The binder covers an exposed β-strand edge and a neighbouring helix on the target, a protein from Mucoromycota fungi annotated as a mitogen-activated protein kinase. All structures and binding effects described here come from computation, not experiment.

Target sequence: MSSMSVQDAVETLSFPYYDQGLKAVAISDRDGVTLVKCLSSTASPSILEQVLPTTFAVANAQASKLGLKKNKSIVSIFGLHQVVQLDQSPLIITMVANAHANTGALLDLGNALKEITQVIVNAMQKQQAGNGGVV

Starting binder: SIVEEVVEELEDARGILFEFESDGRRYILELFARDEDGTDELIVRLYEAPPGDPIDFDDPAREQIEAIFPPPDETFQEFLRAVLRAMIAVRDA

Predicted structure:
């Protein structure tokens, strides 16, 4: 058994969903910096531009000011695509799928990916706490 | 206006949905455009979605709050501006 990278873990979790209409998955920070990106073979090379997570972060913040508690996700369904975005502060999960994909299934994938986001966050915190440690 | 701009983008979309969660309870805010006497208007629908319910833009059976919006306050306008940018980003993806 080889050690599984975060990239490999996301690819493994995402793979069964490509047959259900998933096109792309990304985990990014609040500034739109992509940490992990997985694309199906049918996805456009330009899918998951950094504008998706940065506009989500702003929309999520504004939605959380409406008095409805904290916004956890945004689902946008257009004629050809849907985008499901989850807040995993300080990270953002973004999934793009065809419009007819089962939104509940995408949310299930998002929930599975939360464990991986936590691994990433823990590693970031250790790096910050280590200050000058070798990484 | 920002309301009119959001409605225009919603004409190309089935809708946009925001999920909120607190204390094990789940709330859904939906935005969509609906034709009212030849004019498209922004509809805002808020309801509690019990655990396990599928997300379904076509199920209006839940409690609904205010279907037609008067001029929104500044907080809601800022929310709509952020929504508009997010919708454009999704459209272009």
């Amino acid at each position: 058994m080889s050690s599984m990278s975060v990239q490999d873990a996301v690819e493994t979790l995402s793979f069964p969903y490509y047959d259900q209409g998933l096109k792309a998955v990304a985990i990014s920070d609040r500034d739109g910096v992509t940490l992990v990106k997985c694309l199906s073979s049918t996805a456009s090379p330009s899918i998951l531009e950094q504008v998706l997570p940065t506009t989500f972060a702003v929309a999520n913040a504004q939605a959380s000011k409406l008095g409805l508690k904290k916004n956890k996700s945004i689902v946008s369904i257009f004629g050809l695509h849907q985008v499901v975005q989850l807040d995993q502060s300080p990270l953002i999960i973004t999934m793009v799928a065809n419009a007819h994909a089962n939104t509940g299934a995408l949310l299930d994938l998002g929930n599975a990916l939360k464990e991986i986001t936590q691994v990433i966050v823990n590693a970031m915190q250790k790096q910050q706490a280590g200050n000058g440690g070798v990484v | 206006s920002i309301v009119e701009e959001v409605v225009e983008e919603l004409e190309d979309a089935r809708g946009i949905l925001f999920e909120f969660e607190s204390d094990g309870r789940r709330y859904i805010l939906e935005l969509f455009a609906r034709d009212e006497d030849g004019t498209d208007e922004l509809i805002v629908r808020l309801y509690e979605a019990p655990p396990g319910d599928p997300i379904d833009f076509d199920d209006p059976a839940r409690e609904q709050i205010e279907a037609i919006f008067p001029p929104p306050d500044e907080t809601f306008q800022e929310f709509l501006r952020a929504v508009l940018r997010a919708m454009i980003a999704v459209r272009d993806a």

The binder's first strand pairs with target residues K72 to I77, while its third helix lies along the target helix that runs from V51 to L66. Each variant is compared with the template, the best design up to that point, which is initially the starting binder. Swaps always refer to the binder, and target residues are identified as such.

## Variant 1: E21R/A82I

With E21R/A82I, the modelled interaction gets much weaker, and no reliable complex emerges. In the template, A82 sits against target V58, A59 and Q62, where a branched isoleucine may not fit. E21, on the first strand, grazes target K70 and K72, so arginine would bring like charges together. Either swap could be responsible.

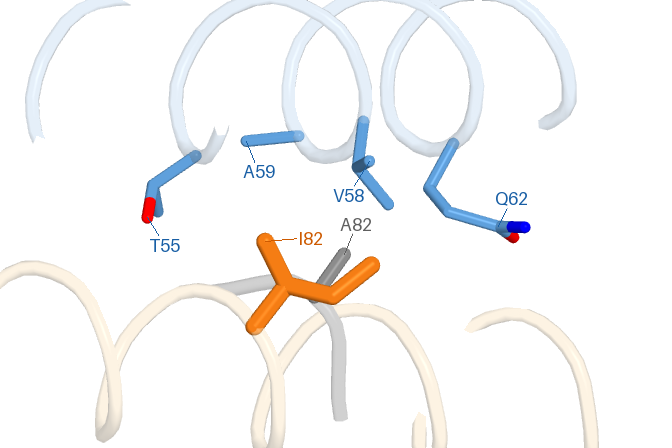
A82I beside target T55, V58, A59 and Q62, with the old side chain gray, the new one orange and the target blue. Here and below, any dashes link polar atoms that lie close in one sampled model; the text counts only contacts that most of the models share.

## Variant 2: F18E/E78S

F18E/E78S is predicted to be severely damaging. F18 projects from the pairing strand onto target A63, N71 and I74, and glutamate would put a charge in that largely nonpolar spot. E78, in the third helix, only brushes target Q62. That makes F18E the likelier culprit, though the model finds no convincing arrangement to inspect.

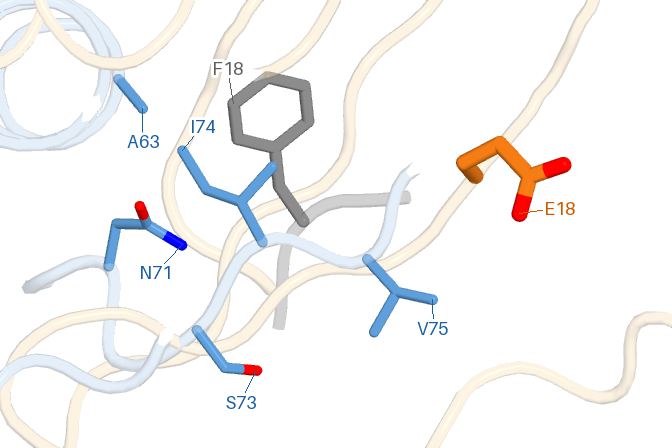
F18E laid onto the earlier design's pose, with target A63, N71, S73, I74 and V75.

## Variant 3: F18I

F18I alone sharply reduces predicted binding, and the binder is no longer placed with confidence. Isoleucine is hydrophobic and suits strands, so those properties are evidently not enough. The reach and flat face of phenylalanine are probably needed to span target A63 and I74.

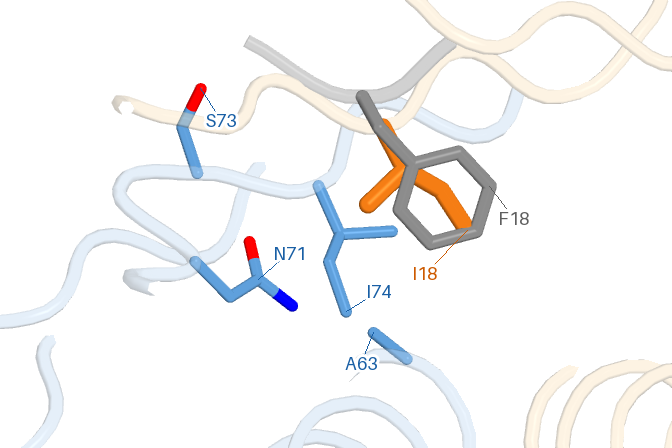
F18I with target A63, N71, S73 and I74.

## Variant 4: T75L/F79W

For T75L/F79W, predicted binding falls steeply. Both positions are in the third helix, where F79 rests on target Q62, A63 and L66, and T75 skims target Q62, K65 and L66. The larger side chains may push the helices apart, but without a dependable pose neither can be singled out.

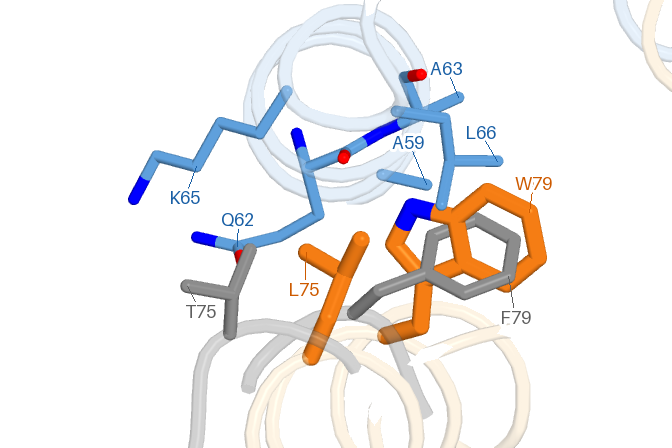
F79W and T75L with target A59, Q62, A63, K65 and L66.

## Variant 5: F20H/V90A

The modelled interaction gets weaker with F20H/V90A, and the docking becomes uncertain. On the first strand, F20 nestles among target A63, L68, K70 and N71. Late in the third helix, V90 meets target S76, F78 and V83. Histidine is more polar and alanine smaller, so both swaps plausibly give up hydrophobic burial.

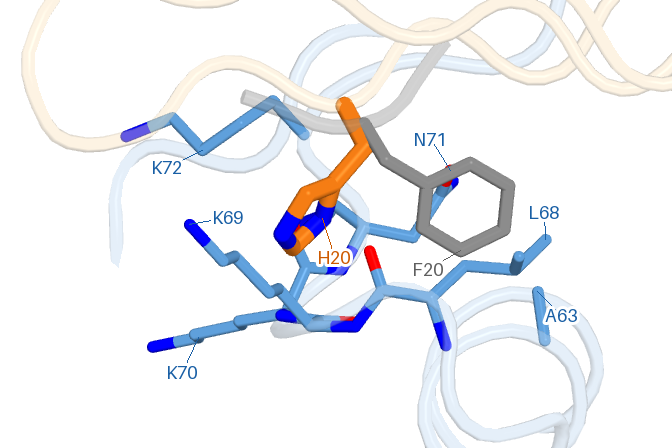
F20H with target A63 and L68 through K72.

## Variant 6: E19N/A89E

E19N/A89E reduces predicted binding. On the strand, N19 keeps the hydrogen bonds that E19 makes to target N71, K72 and S73. In the third helix, E89 still lies on target V51 and T55, but now holds a charge against a valine. Nearby, M87 loses target F78 and V90 loses target S76, while V90 picks up target L52 and A93 reaches target E49. This rearrangement points toward A89E without isolating it.

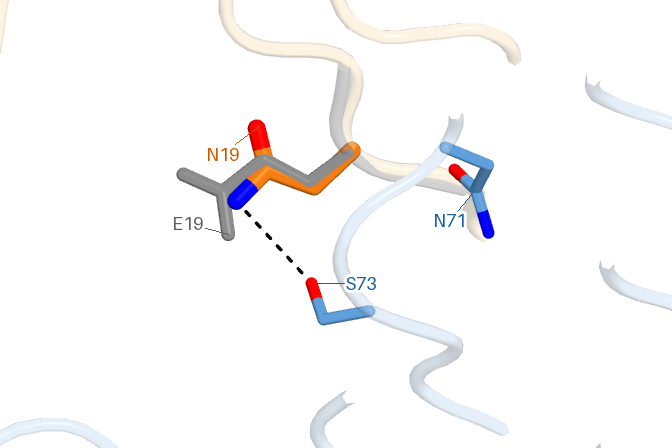
E19N with target N71 and S73.

## Variant 7: F20L/A93L

F20L/A93L is predicted to be tolerated, with no clear gain, so the template stays. L20 retains target L68 and N71 but gives up the ring's contacts with target A63 and K70. At the binder's C-terminus, A93 hardly reaches target I47 and L52, whereas L93 settles against both and target H81. E21 also gains a salt bridge to target K72, while E19 loses its bond to target N71 and A89 leaves target T55. Gains and losses may be cancelling.

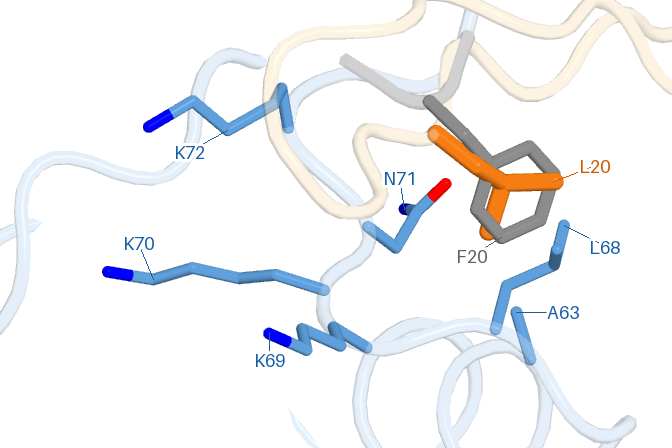
F20L with target A63 and L68 through K72.

## Variant 8: M87S

M87S is predicted to be damaging, and leaves the binder's placement in doubt. M87 reaches from the third helix to target F78. Methionine's long, flexible side chain is good at covering an aromatic ring, and a short, polar serine probably leaves it exposed.

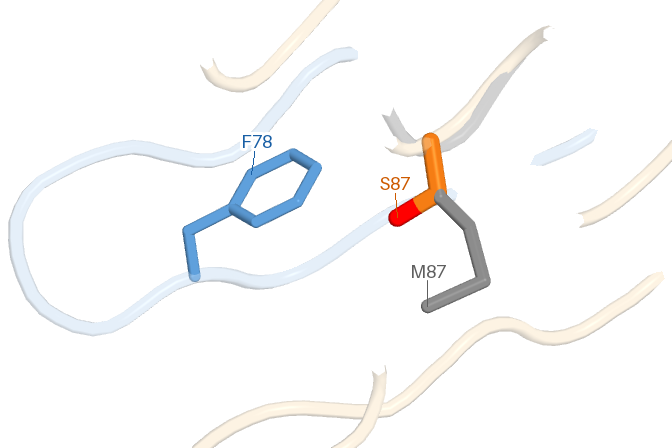
M87S with target F78.

## Variant 9: L17Q/F20R

Predicted binding is greatly reduced by L17Q/F20R, with no trustworthy complex. L17 both pairs with and leans on target V75. Glutamine could keep the backbone bonds but is a poorer partner for valine. Arginine at 20 would replace the ring beside target A63 and L68 with a positive charge close to target K70. Both changes look unfavorable, and their effects cannot be separated.

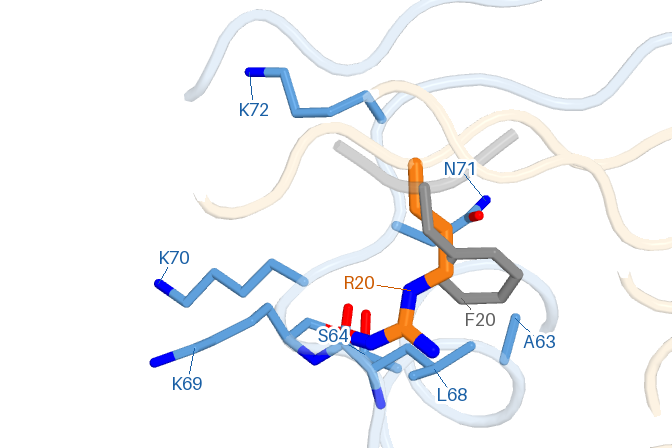
F20R with target A63, S64 and L68 through K72.

## Variant 10: F20L

On its own, F20L makes the modelled interaction much weaker, and no firm pose is found. Leucine presumably underfills the space between target A63, L68 and K70 that the ring occupies. Since variant 7 carries the same swap without a net loss, A93L appears to compensate there.

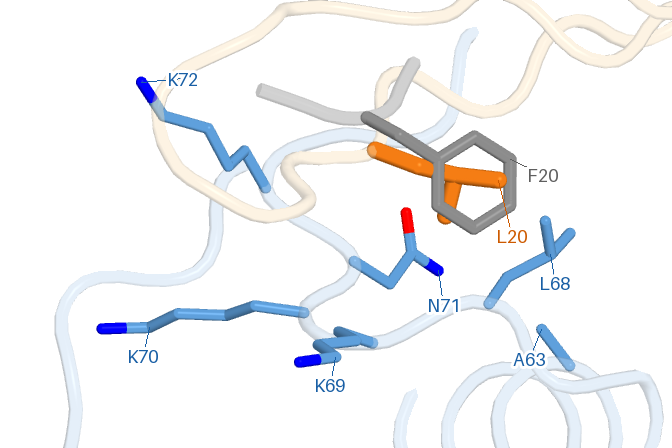
F20L with target A63 and L68 through K72.

## Variant 11: R14E/F18I

R14E/F18I reduces predicted binding. R14 begins the pairing strand, bonding through its backbone to target I77 and lying against that side chain. Removing the F18 ring from target A63 and I74 is enough to explain a loss. The drop is smaller than with F18I alone, but neither variant docks reliably, so this is thin evidence for glutamate at 14.

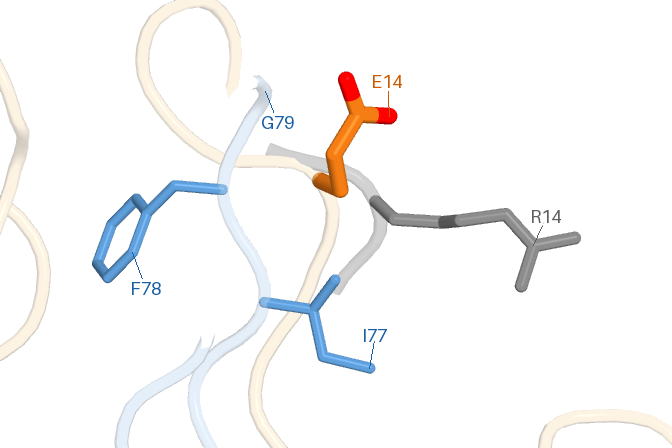
R14E with target I77, F78 and G79.

## Variant 12: L17Y/F57P

L17Y/F57P is predicted to be advantageous, and both swaps enter the template. Y17 keeps leucine's backbone pairing and side-chain contact with target V75, and extends to target I77. In a binder loop, P57 touches target I77 as F57 does, and nearby I55 gains target V75. The broader ring may cover this hydrophobic face better, and proline may steady the loop, so the credit belongs to the pair.

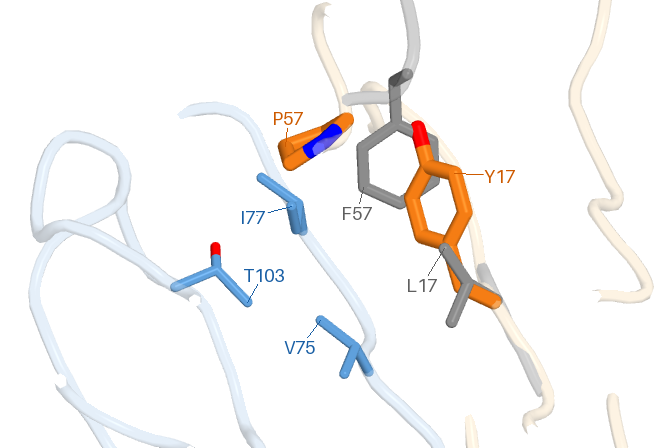
L17Y and F57P with target V75, I77 and T103.

## Variant 13: A93L

With A93L, the modelled interaction gets much stronger, and the swap is carried forward. In this template the terminal alanine contacts only target L52, whereas leucine reaches target I47, L52, H81 and V96. It seems to fill a mostly hydrophobic pocket that a methyl group leaves open, which also fits the compensation in variant 7.

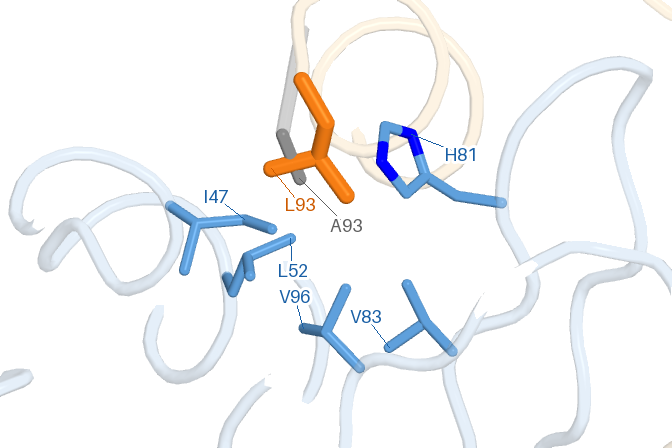
A93L with target I47, L52, H81, V83 and V96.

## Variant 14: R85P/A86H

Predicted binding improves with R85P/A86H, which becomes the template. In the third helix, A86 only grazes target T55 and A59. H86 lies against target T55 and F56 and hydrogen-bonds to target T55 and Q85, suiting a site that mixes polar and nonpolar groups. P85, like the arginine it replaces, scarcely meets target T55.

Elsewhere, I16 and V90 gain contact with target I74 and S76, respectively, while T75 leaves target K65 and A82 leaves target A59. Histidine is the likelier source of the gain, but it is not tested apart from the proline, which could bend the helix.

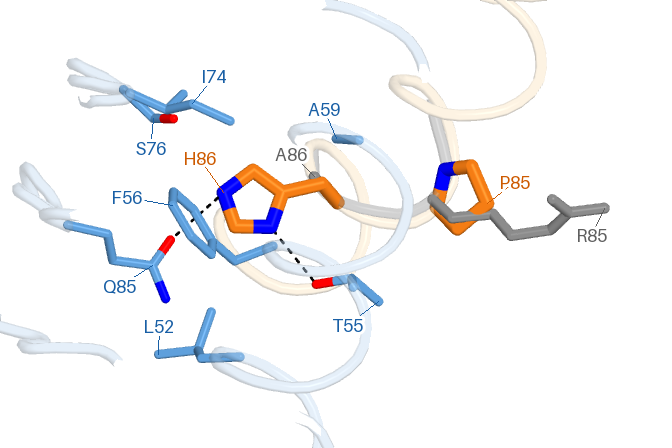
A86H and R85P with target L52, T55, F56, A59, I74, S76 and Q85.

## Variant 15: D56L

D56L leaves predicted binding essentially unchanged and is not adopted. Neither aspartate nor leucine makes a lasting contact with the target from this loop position, so the added hydrophobic surface apparently has nothing to bury against.

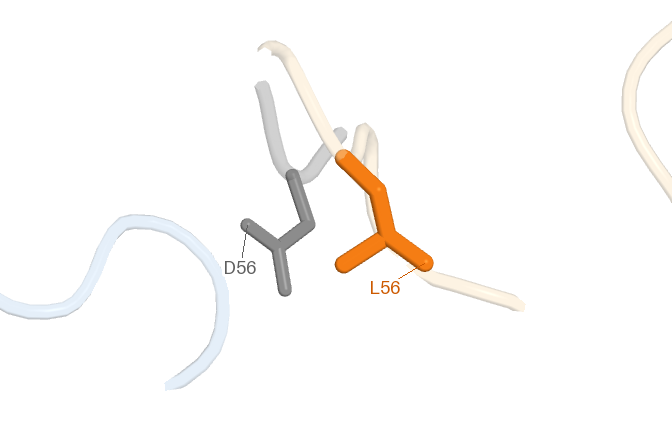
D56L, with no target residue close enough to be drawn.

## Variant 16: I55Y/E78R

I55Y/E78R is predicted to be tolerated but no better, and the template stands. In the loop, Y55 keeps isoleucine's contacts with target V75 and L107 and adds target T103. In the third helix, R78 lies against target Q62, which glutamate only brushes. The contacts do not explain why these additions bring no benefit.

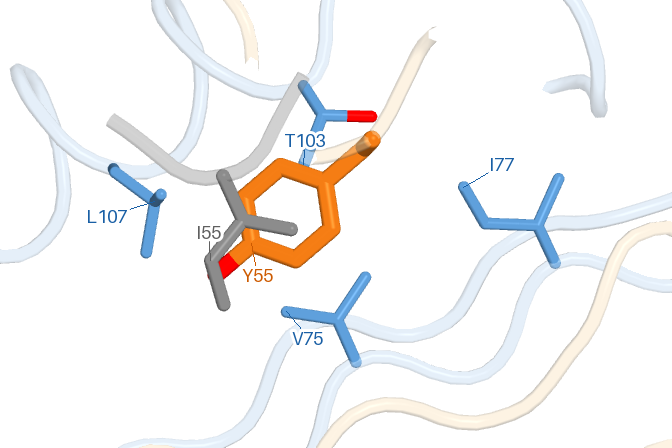
I55Y, with the old binder laid onto the new pose, beside target V75, I77, T103 and L107.

## Variant 17: F18H/I55L

Under F18H/I55L, the modelled interaction gets far weaker. H18 loses phenylalanine's hold on target A63 and I74, and L55 loses isoleucine's on target V75 and L107. The binder shifts, breaking the backbone bonds from D12 and R14 to target G79 and I77, and A13 leaves target F78. New contacts from Y27, L31 and D40 to target F78, L66 and K69, respectively, do not make up for this. The earlier results at 18 cast suspicion on histidine, though I55L may contribute.

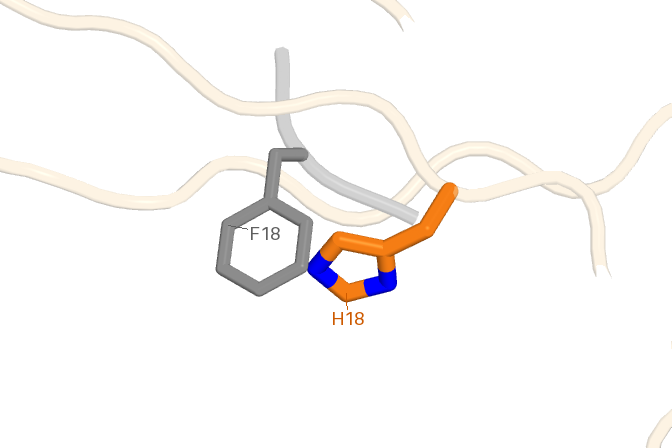
F18H, with the old binder laid onto the new pose and no target residue close enough to be drawn.

## Variant 18: R14K/Y27F

Predicted binding is about the same with R14K/Y27F, so neither swap is kept. K14 preserves arginine's backbone bond and packing with target I77, probably because both offer a long aliphatic stem. Position 27, on the second strand, stays clear of the target with either ring. The bond from D12 to target G79 disappears without evident cost.

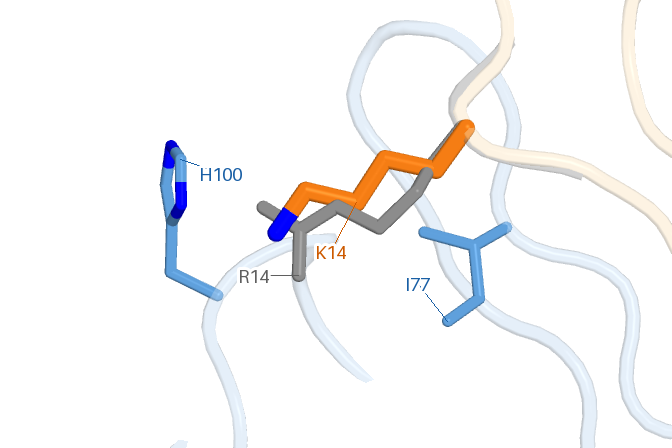
R14K with target I77 and H100.

## Variant 19: E9A/R14K

E9A/R14K is predicted to be neutral, and the template is retained. K14 again reproduces arginine's contacts with target I77. In the first helix, position 9 only skims target F78 as either glutamate or alanine. Neighbouring L10 gains contact with that ring, to no apparent advantage.

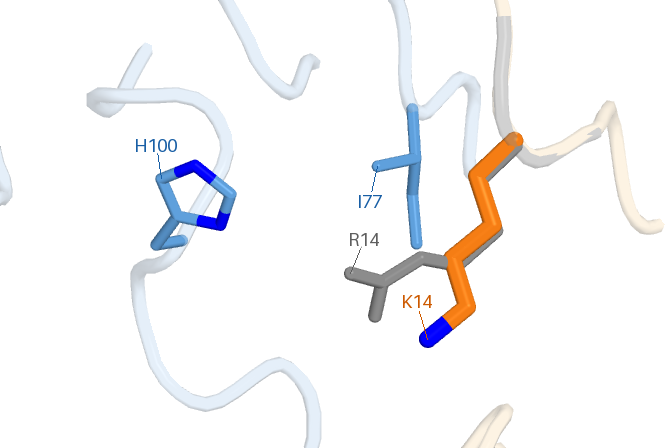
R14K with target I77 and H100.

## The resulting design

The best design is variant 14, which carries L17Y/F57P/R85P/A86H/A93L. Its predicted binding is greatly improved over the start, and its interface is modelled with confidence.

Final binder: SIVEEVVEELEDARGIYFEFESDGRRYILELFARDEDGTDELIVRLYEAPPGDPIDPDDPAREQIEAIFPPPDETFQEFLRAVLPHMIAVRDL

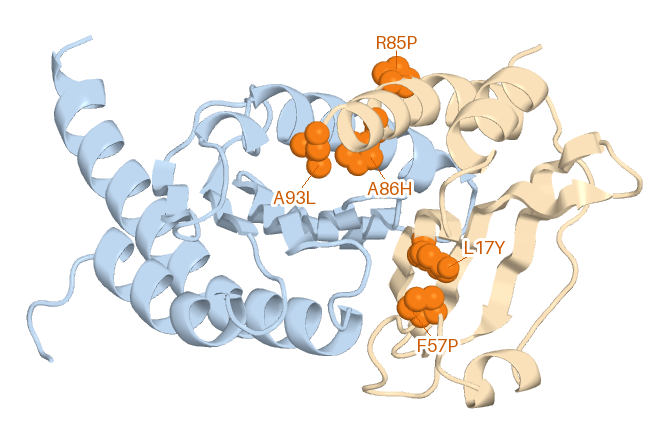
The whole final complex, with the target pale blue, the binder pale orange and the side chains that differ from the start shown as orange spheres.

## What this target wants

The predictions favor a binder strand, residues 14 to 19, paired with target K72 to I77 and anchored by aromatic side chains. Phenylalanine is preferred at 18, against target A63 and I74, and at 20, against target A63 and L68. Even isoleucine at 18 or leucine at 20, each tried alone, is predicted to be very costly. Tyrosine at 17, together with proline at 57, suits the face formed by target V75 and I77. Position 14 accepts arginine or lysine.

Along the third helix and its tail, the best-supported gain is leucine at 93, in the pocket of target I47, L52, H81 and V96. Methionine at 87 is favored over serine against target F78. Histidine at 86, tested only with proline at 85, supplies packing and hydrogen bonds around target T55, F56 and Q85. F79, A82, A89 and V90 are sensible to keep, although the evidence comes only from paired swaps.

The predictions argue against losing the rings at 18 and 20 and, less firmly, against added bulk at 79 and 82 or charge at 89. They offer little reward for the swaps tried at peripheral binder positions 9, 27, 56 and 78.